# A nanobody on the helix and strand surface of a bacterial monooxygenase

The surface covered by the nanobody combined helices and strands of a bacterial antibiotic biosynthesis monooxygenase, with hydrophobic side chains lying among charged ones. All structures and shifts in binding described here were computed by a model assessing predicted interfaces, not measured.

Target sequence: MHTAFIRIKVRTDSAESVAAAMRALVAPTLAEQGCHVYSFYRDLDDPSLFLCFEQWASRADLDTHGSTAHVQAFLRAFGPVIERWESNHATTLTNEYDSCNEP

Starting nanobody: DVQLVESGGGLVQAGGSLRLSCAASGFTFNDIFWYWGRQAPGKGREWVSDINSSDGDTYYASSVKGRFTISRDNAKNTLYLQMNNLKPEDTALYYCVKFGFSPKYGLLIVWGQGTQVTVSS

This is the structural model for those sequences.
Amino acid sequence: MHTAFIRIKVRTDSAESVAAAMRALVAPTLAEQGCHVYSFYRDLDDPSLFLCFEQWASRADLDTHGSTAHVQAFLRAFGPVIERWESNHATTLTNEYDSCNEP
Amino acid sequence: DVQLVESGGGLVQAGGSLRLSCAASGFTFNDIFWYWGRQAPGKGREWVSDINSSDGDTYYASSVKGRFTISRDNAKNTLYLQMNNLKPEDTALYYCVKFGFSPKYGLLIVWGQGTQVTVSS
């Protein structure tokens, strides 16, 4: 399982059209091989800052995602307005509870 | 430590040709998207052309289709833009942008500084 957290800052005058395009990426991406989670969020304080949470069965599936027609079309349309793109790649922490001695 | 360096710009008469190069260095990752953009004086940035690294398909802005040809040389890690039949409206700072995945850094977006193309009438 490969997890990614993405922060994307765009030019303010393009924020609404980017938001619409990001919403349109969700369905075709969820249909891709190995996509488990793919969701976009808008920062509560900065309306031109977007967050993405992704989970993929493998790193190879994530790499293939970047080459898809829908991602390429998005980057072609909005690449010039992206001001920052930051990514963190992670693995899931074990789901453990502090209440390990329950009766 | 990833860099993009453009070259090949200059002053050219209308109807002339130029070939731009974008040399990538310091890369240890697969690219997702590599494209040429331009910025004309007093205007916003504009996508010009890209080439799909998976199948080699090429894409062009309508204003340059039929006149510009994008290509890449994977052995030299270089992206090219052959610009023919240049017009004064093609005058701009031309820059390349590369989206790539790094195991260490994740998705990286790198912008070149650009190369100036000036087309005189």
């Amino acid at each position: 399982m490969h997890t990614a957290f993405i922060r994307i800052k765009v030019r303010t005058d393009s924020a609404e059209s980017v938001a619409a395009a990001m919403r349109a990426l969700v369905a075709p991406t969820l249909a891709e091989q190995g996509c488990h989670v793919y969701s976009f969020y808008r920062d509560l304080d900065d309306p031109s800052l977007f967050l993405c949470f992704e989970q993929w069965a493998s790193r190879a599936d994530l790499d293939t995602h970047g080459s898809t027609a829908h991602v390429q079309a998005f980057l072609r349309a909005f690449g010039p307005v992206i001001e920052r793109w930051e990514s963190n790649h992670a693995t899931t922490l074990t789901n453990e509870y502090d209440s390990c001695n329950e009766p | 430590d990833v860099q993009l360096v453009e070259s090949g710009g200059g002053l050219v008469q209308a109807g002339g040709s130029l070939r731009l190069s974008c040399a990538a260095s310091g890369f240890t990752f697969n690219d997702i998207f590599w494209y040429w953009g331009r910025q004309a004086p007093g205007k916003g940035r504009e996508w010009v052309s890209d080439i799909n690294s998976s199948d080699g398909d090429t894409y062009y802005a309508s204003s340059v289709k039929g006149r510009f040809t994008i290509s890449r040389d994977n052995a030299k890690n270089t992206l090219y833009l052959q610009m023919n039949n240049l017009k004064p409206e093609d005058t701009a700072l031309y820059y390349c942008v590369k989206f790539g995945f790094s195991p260490k850094y994740g998705l990286l977006i790198v912008w070149g500084q650009g190369t100036q193309v000036t087309v005189s009438s």

Residues were numbered sequentially along each chain, without an antibody scheme. At the start, the binder's CDR1 lay against the target's helical residues, with Phe33 on target Gln72, Leu75 and Arg76. Asp50 of CDR2 formed a salt bridge with that arginine, while CDR3 reached from target Leu62 to the strand residue Trp85. Each round was compared with the reference, the best design so far, initially the starting nanobody.

## The helical face

In round 1, asparagine 52 to histidine and serine 53 to glutamate, introduced together into CDR2, impaired predicted binding. Asn52 had only grazed target Gln72, and Ser53 had lacked a stable contact. The variant could not be placed reliably on the target, which such sparse contacts did not explain.

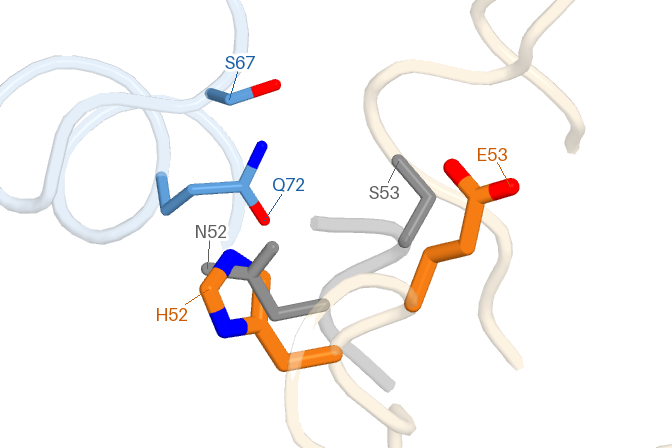
Asparagine 52 to histidine and serine 53 to glutamate near target Ser67 and Gln72, with old side chains gray, new ones orange and target residues blue. Only one of the repeated predictions is pictured each time, with dashes for its possible hydrogen bonds; the description keeps to bonds found in a majority of the models.

Applied to the reference in round 2, phenylalanine 33 to leucine and serine 102 to valine disfavored modelled binding. Phe33 had rested on target Gln72, Leu75 and Arg76, whereas Ser102 of CDR3 had merely brushed target Arg59. No dependable complex emerged, possibly because leucine could not cover the same surface as the ring.

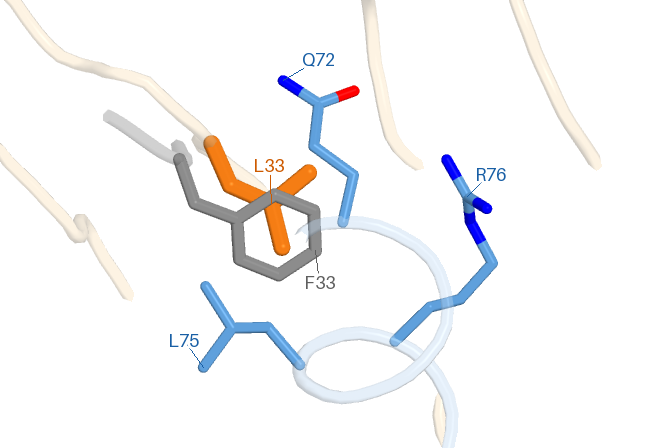
Phenylalanine 33 to leucine beside target Gln72, Leu75 and Arg76.

Under aspartate 50 to arginine and glycine 106 to serine, in round 3, predicted affinity went down sharply. The binder's placement became uncertain. Gly106 of CDR3 had scarcely reached target His89, so the likelier cause was a positive charge replacing the acidic partner of target Arg76.

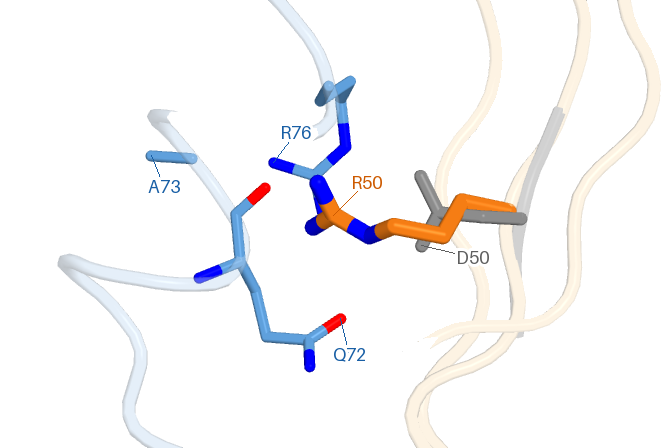
Aspartate 50 to arginine, overlaid on the earlier pose, with target Gln72, Ala73 and Arg76.

Round 4 tried asparagine 30 to arginine with phenylalanine 101 to tyrosine, and binding rose, according to the model. In CDR1, Asn30 had lacked a steady partner, but Arg30 packed against target Asp63 and formed a salt bridge with it. In CDR3, Phe101 had lain on target Leu62 and Asp63, whereas Tyr101 only skimmed target Arg59 and Asp63. The new charge pair offered a plausible explanation, although neither change was tested alone. Both entered the reference.

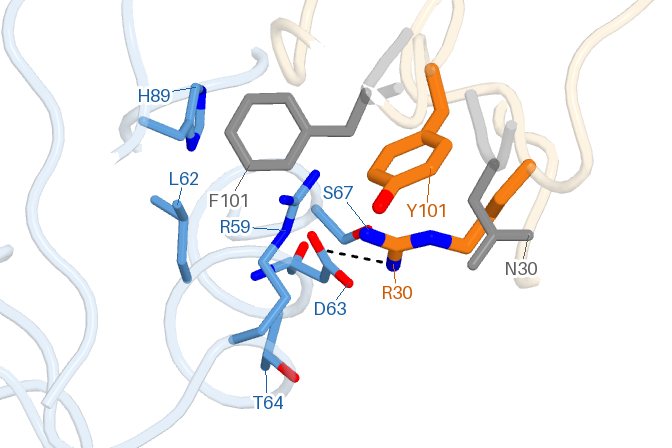
Asparagine 30 to arginine and phenylalanine 101 to tyrosine among target residues including Arg59, Leu62 and Asp63.

After aspartate 50 to asparagine and leucine 107 to phenylalanine, in round 5, computed binding deteriorated. Asn50 still touched target Arg76, but its neutral amide could not keep the salt bridge. Phe107 in CDR3 preserved leucine's packing on target Trp85 and added a backbone hydrogen bond to target Ser87, apparently too little to compensate.

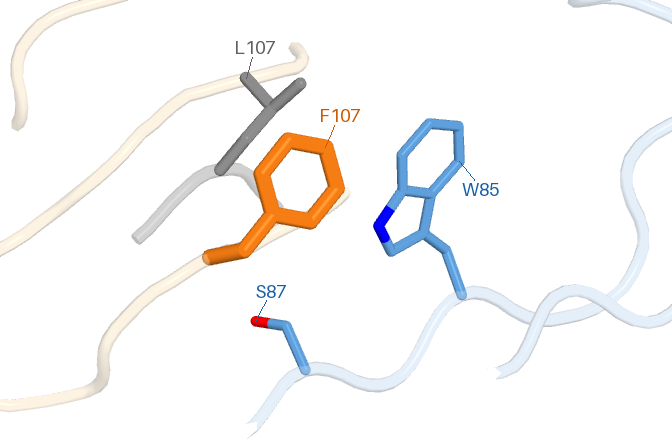
Leucine 107 to phenylalanine beside target Trp85 and Ser87.

In round 6, asparagine 52 to glycine with leucine 108 to lysine was predicted to make a looser binder than the reference. Gly52 gave up a faint contact with target Gln72, and CDR3 position 108 had no steady partner before or after. The contacts offered little explanation.

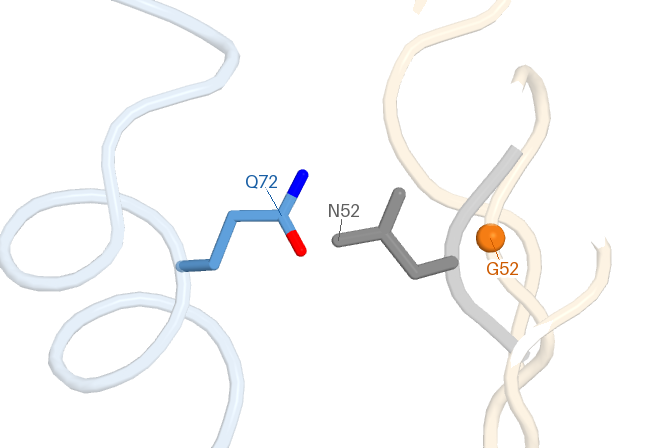
Asparagine 52 to glycine near target Gln72.

## Around the target's Gly66, Leu75 and Trp85

When introduced in round 7, isoleucine 32 to leucine and serine 102 to aspartate impaired modelled binding. Leu32 in CDR1 stayed against target Gly66 but lost the backbone hydrogen bond to target Gln72. Asp102, like the serine, hardly reached target Arg59 and formed no salt bridge. Framework Arg45 gained a hydrogen bond to the backbone of target Pro80, seemingly without offsetting the loss.

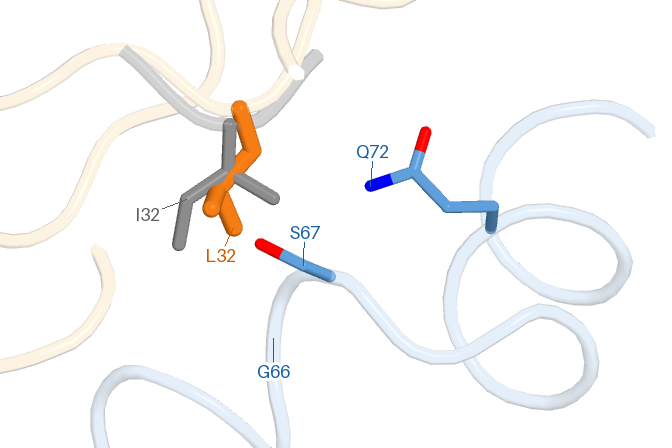
Isoleucine 32 to leucine with target Gly66, Ser67 and Gln72.

Applied in round 8, isoleucine 32 to leucine and phenylalanine 99 to leucine disfavored predicted binding. This time Leu32 kept both its packing and its hydrogen bond, and Leu99 in CDR3 met target Leu75 and Trp85 as phenylalanine had. With the partners unchanged, the decline went unexplained.

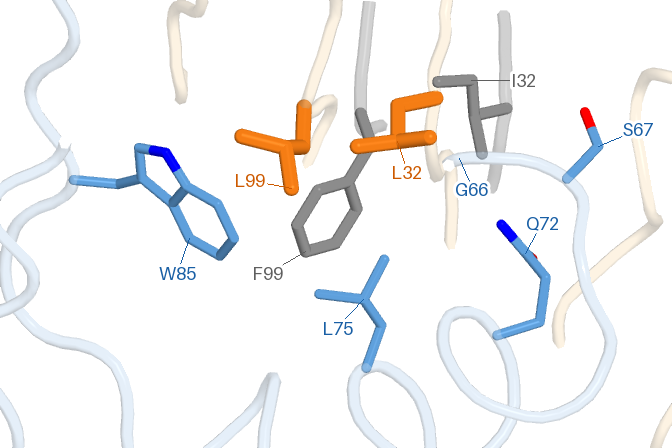
Isoleucine 32 to leucine and phenylalanine 99 to leucine near target Gly66, Gln72, Leu75 and Trp85.

Under phenylalanine 33 to glutamine and phenylalanine 99 to glutamate, in round 9, computed affinity fell steeply. Both rings had contacted target Leu75, with Phe99 also on target Trp85, and the variant found no convincing orientation. Polar and charged groups probably suited this patch poorly, since burying them strips away bound water.

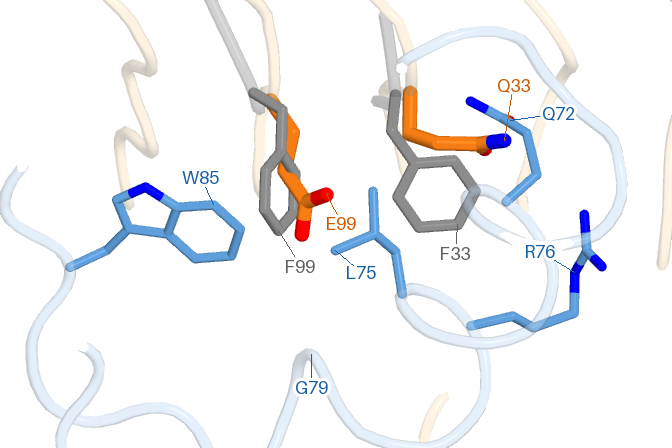
Phenylalanine 33 to glutamine and phenylalanine 99 to glutamate, overlaid on the earlier pose, near target Leu75, Arg76 and Trp85.

Round 10 tried tyrosine 35 to serine with tyrosine 105 to aspartate, and modelled binding dropped greatly. Tyr35 in CDR1 had covered target Gly79 and Pro80, while Tyr105 in CDR3 had made a backbone hydrogen bond to target His89. Losing both rings may have removed support at separate sites, but no reliable structure remained to confirm this.

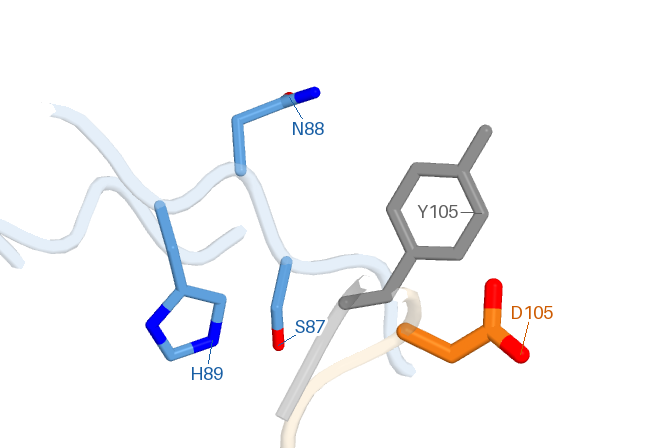
Tyrosine 105 to aspartate beside target Ser87, Asn88 and His89.

After phenylalanine 33 to tryptophan and asparagine 52 to histidine, in round 11, predicted binding deteriorated severely. The complex could not be modelled with confidence. Tryptophan may have been too bulky for Phe33's place against target Gln72, Leu75 and Arg76, although His52 had also appeared in the poorly defined variant of round 1.

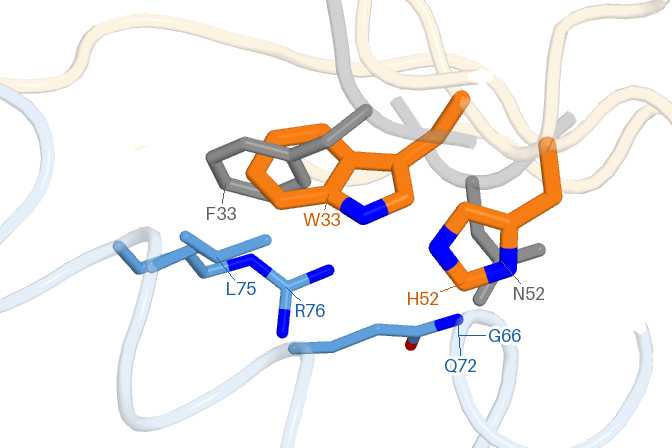
Phenylalanine 33 to tryptophan and asparagine 52 to histidine with target Gly66, Gln72, Leu75 and Arg76.

## CDR3 and its surroundings

In round 12, phenylalanine 99 to leucine with glycine 106 to aspartate was predicted to make a tighter binder. Leu99 retained the packing on target Leu75 and Trp85. Asp106 brushed target Ser87 and His89, where glycine had brushed target Arg59 and His89, and the binder's Tyr105 gained packing on target His2 and His89. Since Leu99 had also featured in the decline of round 8, its companion change probably mattered, perhaps by adjusting the loop. Both changes joined the reference.

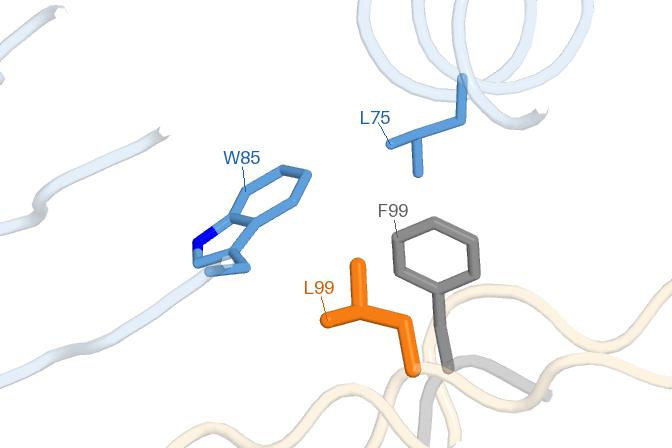
Phenylalanine 99 to leucine against target Leu75 and Trp85.

When introduced in round 13, leucine 99 to aspartate and tyrosine 101 to phenylalanine strongly impaired computed binding. Leu99 had contacted target Leu75 and Trp85, and Tyr101 had by then settled on target Arg59 and Leu62. The variant had no trustworthy placement. Because the starting design had accommodated Phe101, a charge on the hydrophobic patch was the more probable cause.

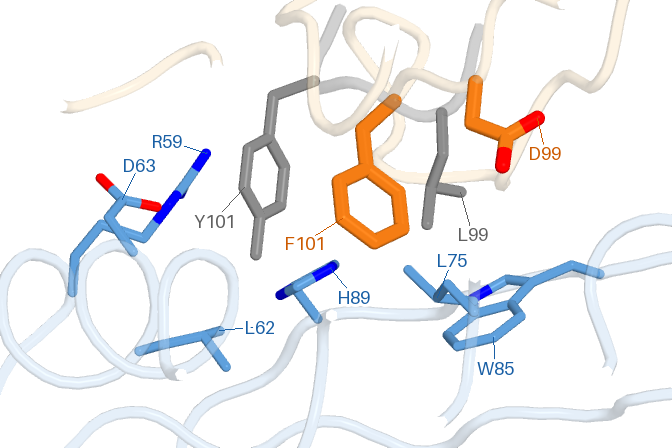
Leucine 99 to aspartate and tyrosine 101 to phenylalanine near target Arg59, Leu62, Leu75 and Trp85.

Applied in round 14, isoleucine 32 to histidine and leucine 107 to histidine disfavored modelled binding. Neither histidine held a steady contact, so their predecessors' packing on target Gly66 and Trp85 disappeared, along with backbone hydrogen bonds to target Gln72 and Ser87. The binder shifted, gaining packing through Leu108 and Ile109 but losing some through Arg30, Tyr101 and Tyr105. The polar rings seemed poor substitutes for aliphatic side chains.

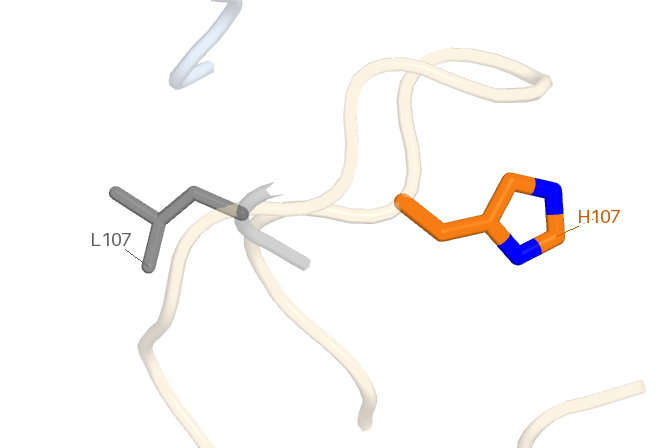
Leucine 107 to histidine, with the old binder laid onto the new pose and no target residue near enough to draw.

Under phenylalanine 33 to valine and leucine 99 to isoleucine, in round 15, expected affinity went far down. The original residues had shared target Leu75, and their replacements yielded no credible complex. Both remained hydrophobic, which suggested that reach and shape also mattered, as valine and isoleucine branch close to the backbone.

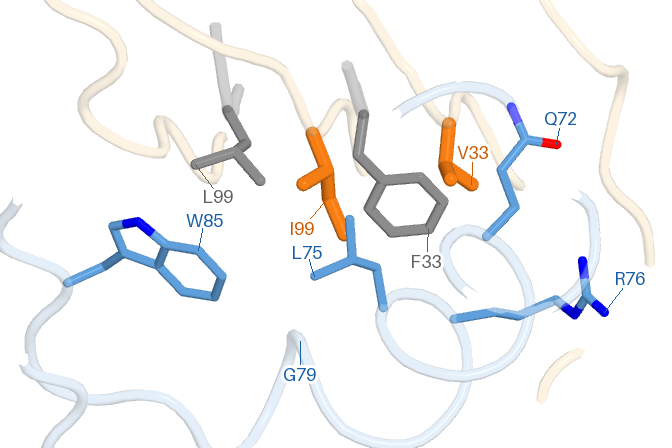
Phenylalanine 33 to valine and leucine 99 to isoleucine near target Leu75, Arg76 and Trp85.

Round 16 tried aspartate 57 to serine with proline 103 to glutamate, and binding rose greatly, according to the model. Neither position, in CDR2 and CDR3 respectively, touched the target steadily before or after. The binder's Lys104 gained a backbone hydrogen bond to target Arg59, while Tyr105 lost its own to target His89. Removing proline may have let the loop rearrange, but the contacts did not explain so large a gain. Both changes were kept.

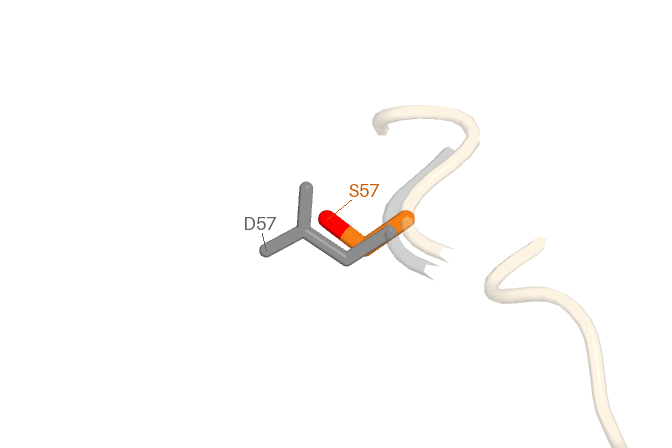
Aspartate 57 to serine, with no target residue near enough to draw.

## The whole interface

The design from round 16 was the best overall, with a confidently modelled interface and far better predicted binding than the start. It carried Arg30, Ser57, Leu99, Tyr101, Glu103 and Asp106.

Final nanobody: DVQLVESGGGLVQAGGSLRLSCAASGFTFRDIFWYWGRQAPGKGREWVSDINSSDGSTYYASSVKGRFTISRDNAKNTLYLQMNNLKPEDTALYYCVKLGYSEKYDLLIVWGQGTQVTVSS

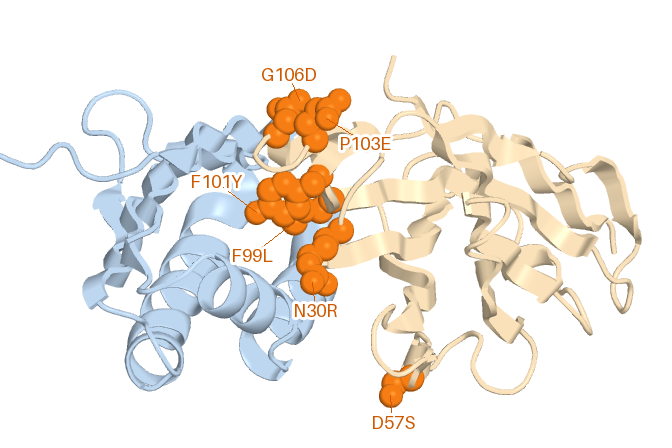
The final complex, with the target pale blue, the binder pale orange and side chains differing from the start as orange spheres.

Because changes came in pairs, preferences at single positions remained inferences. On the helices, the predictions favored complementary charges, with binder Asp50 facing target Arg76 and binder Arg30 facing target Asp63. They also favored keeping Ile32, Tyr35 and especially Phe33 in CDR1. Around target Trp85, they favored leucine or phenylalanine at binder position 99 and leucine at 107, with Tyr101 and Tyr105 covering target His89. The changes to avoid, by these predictions, were removing the negative charge at binder position 50, placing an acid at 99, putting histidines at 32 and 107, and replacing Phe33 or Asn52.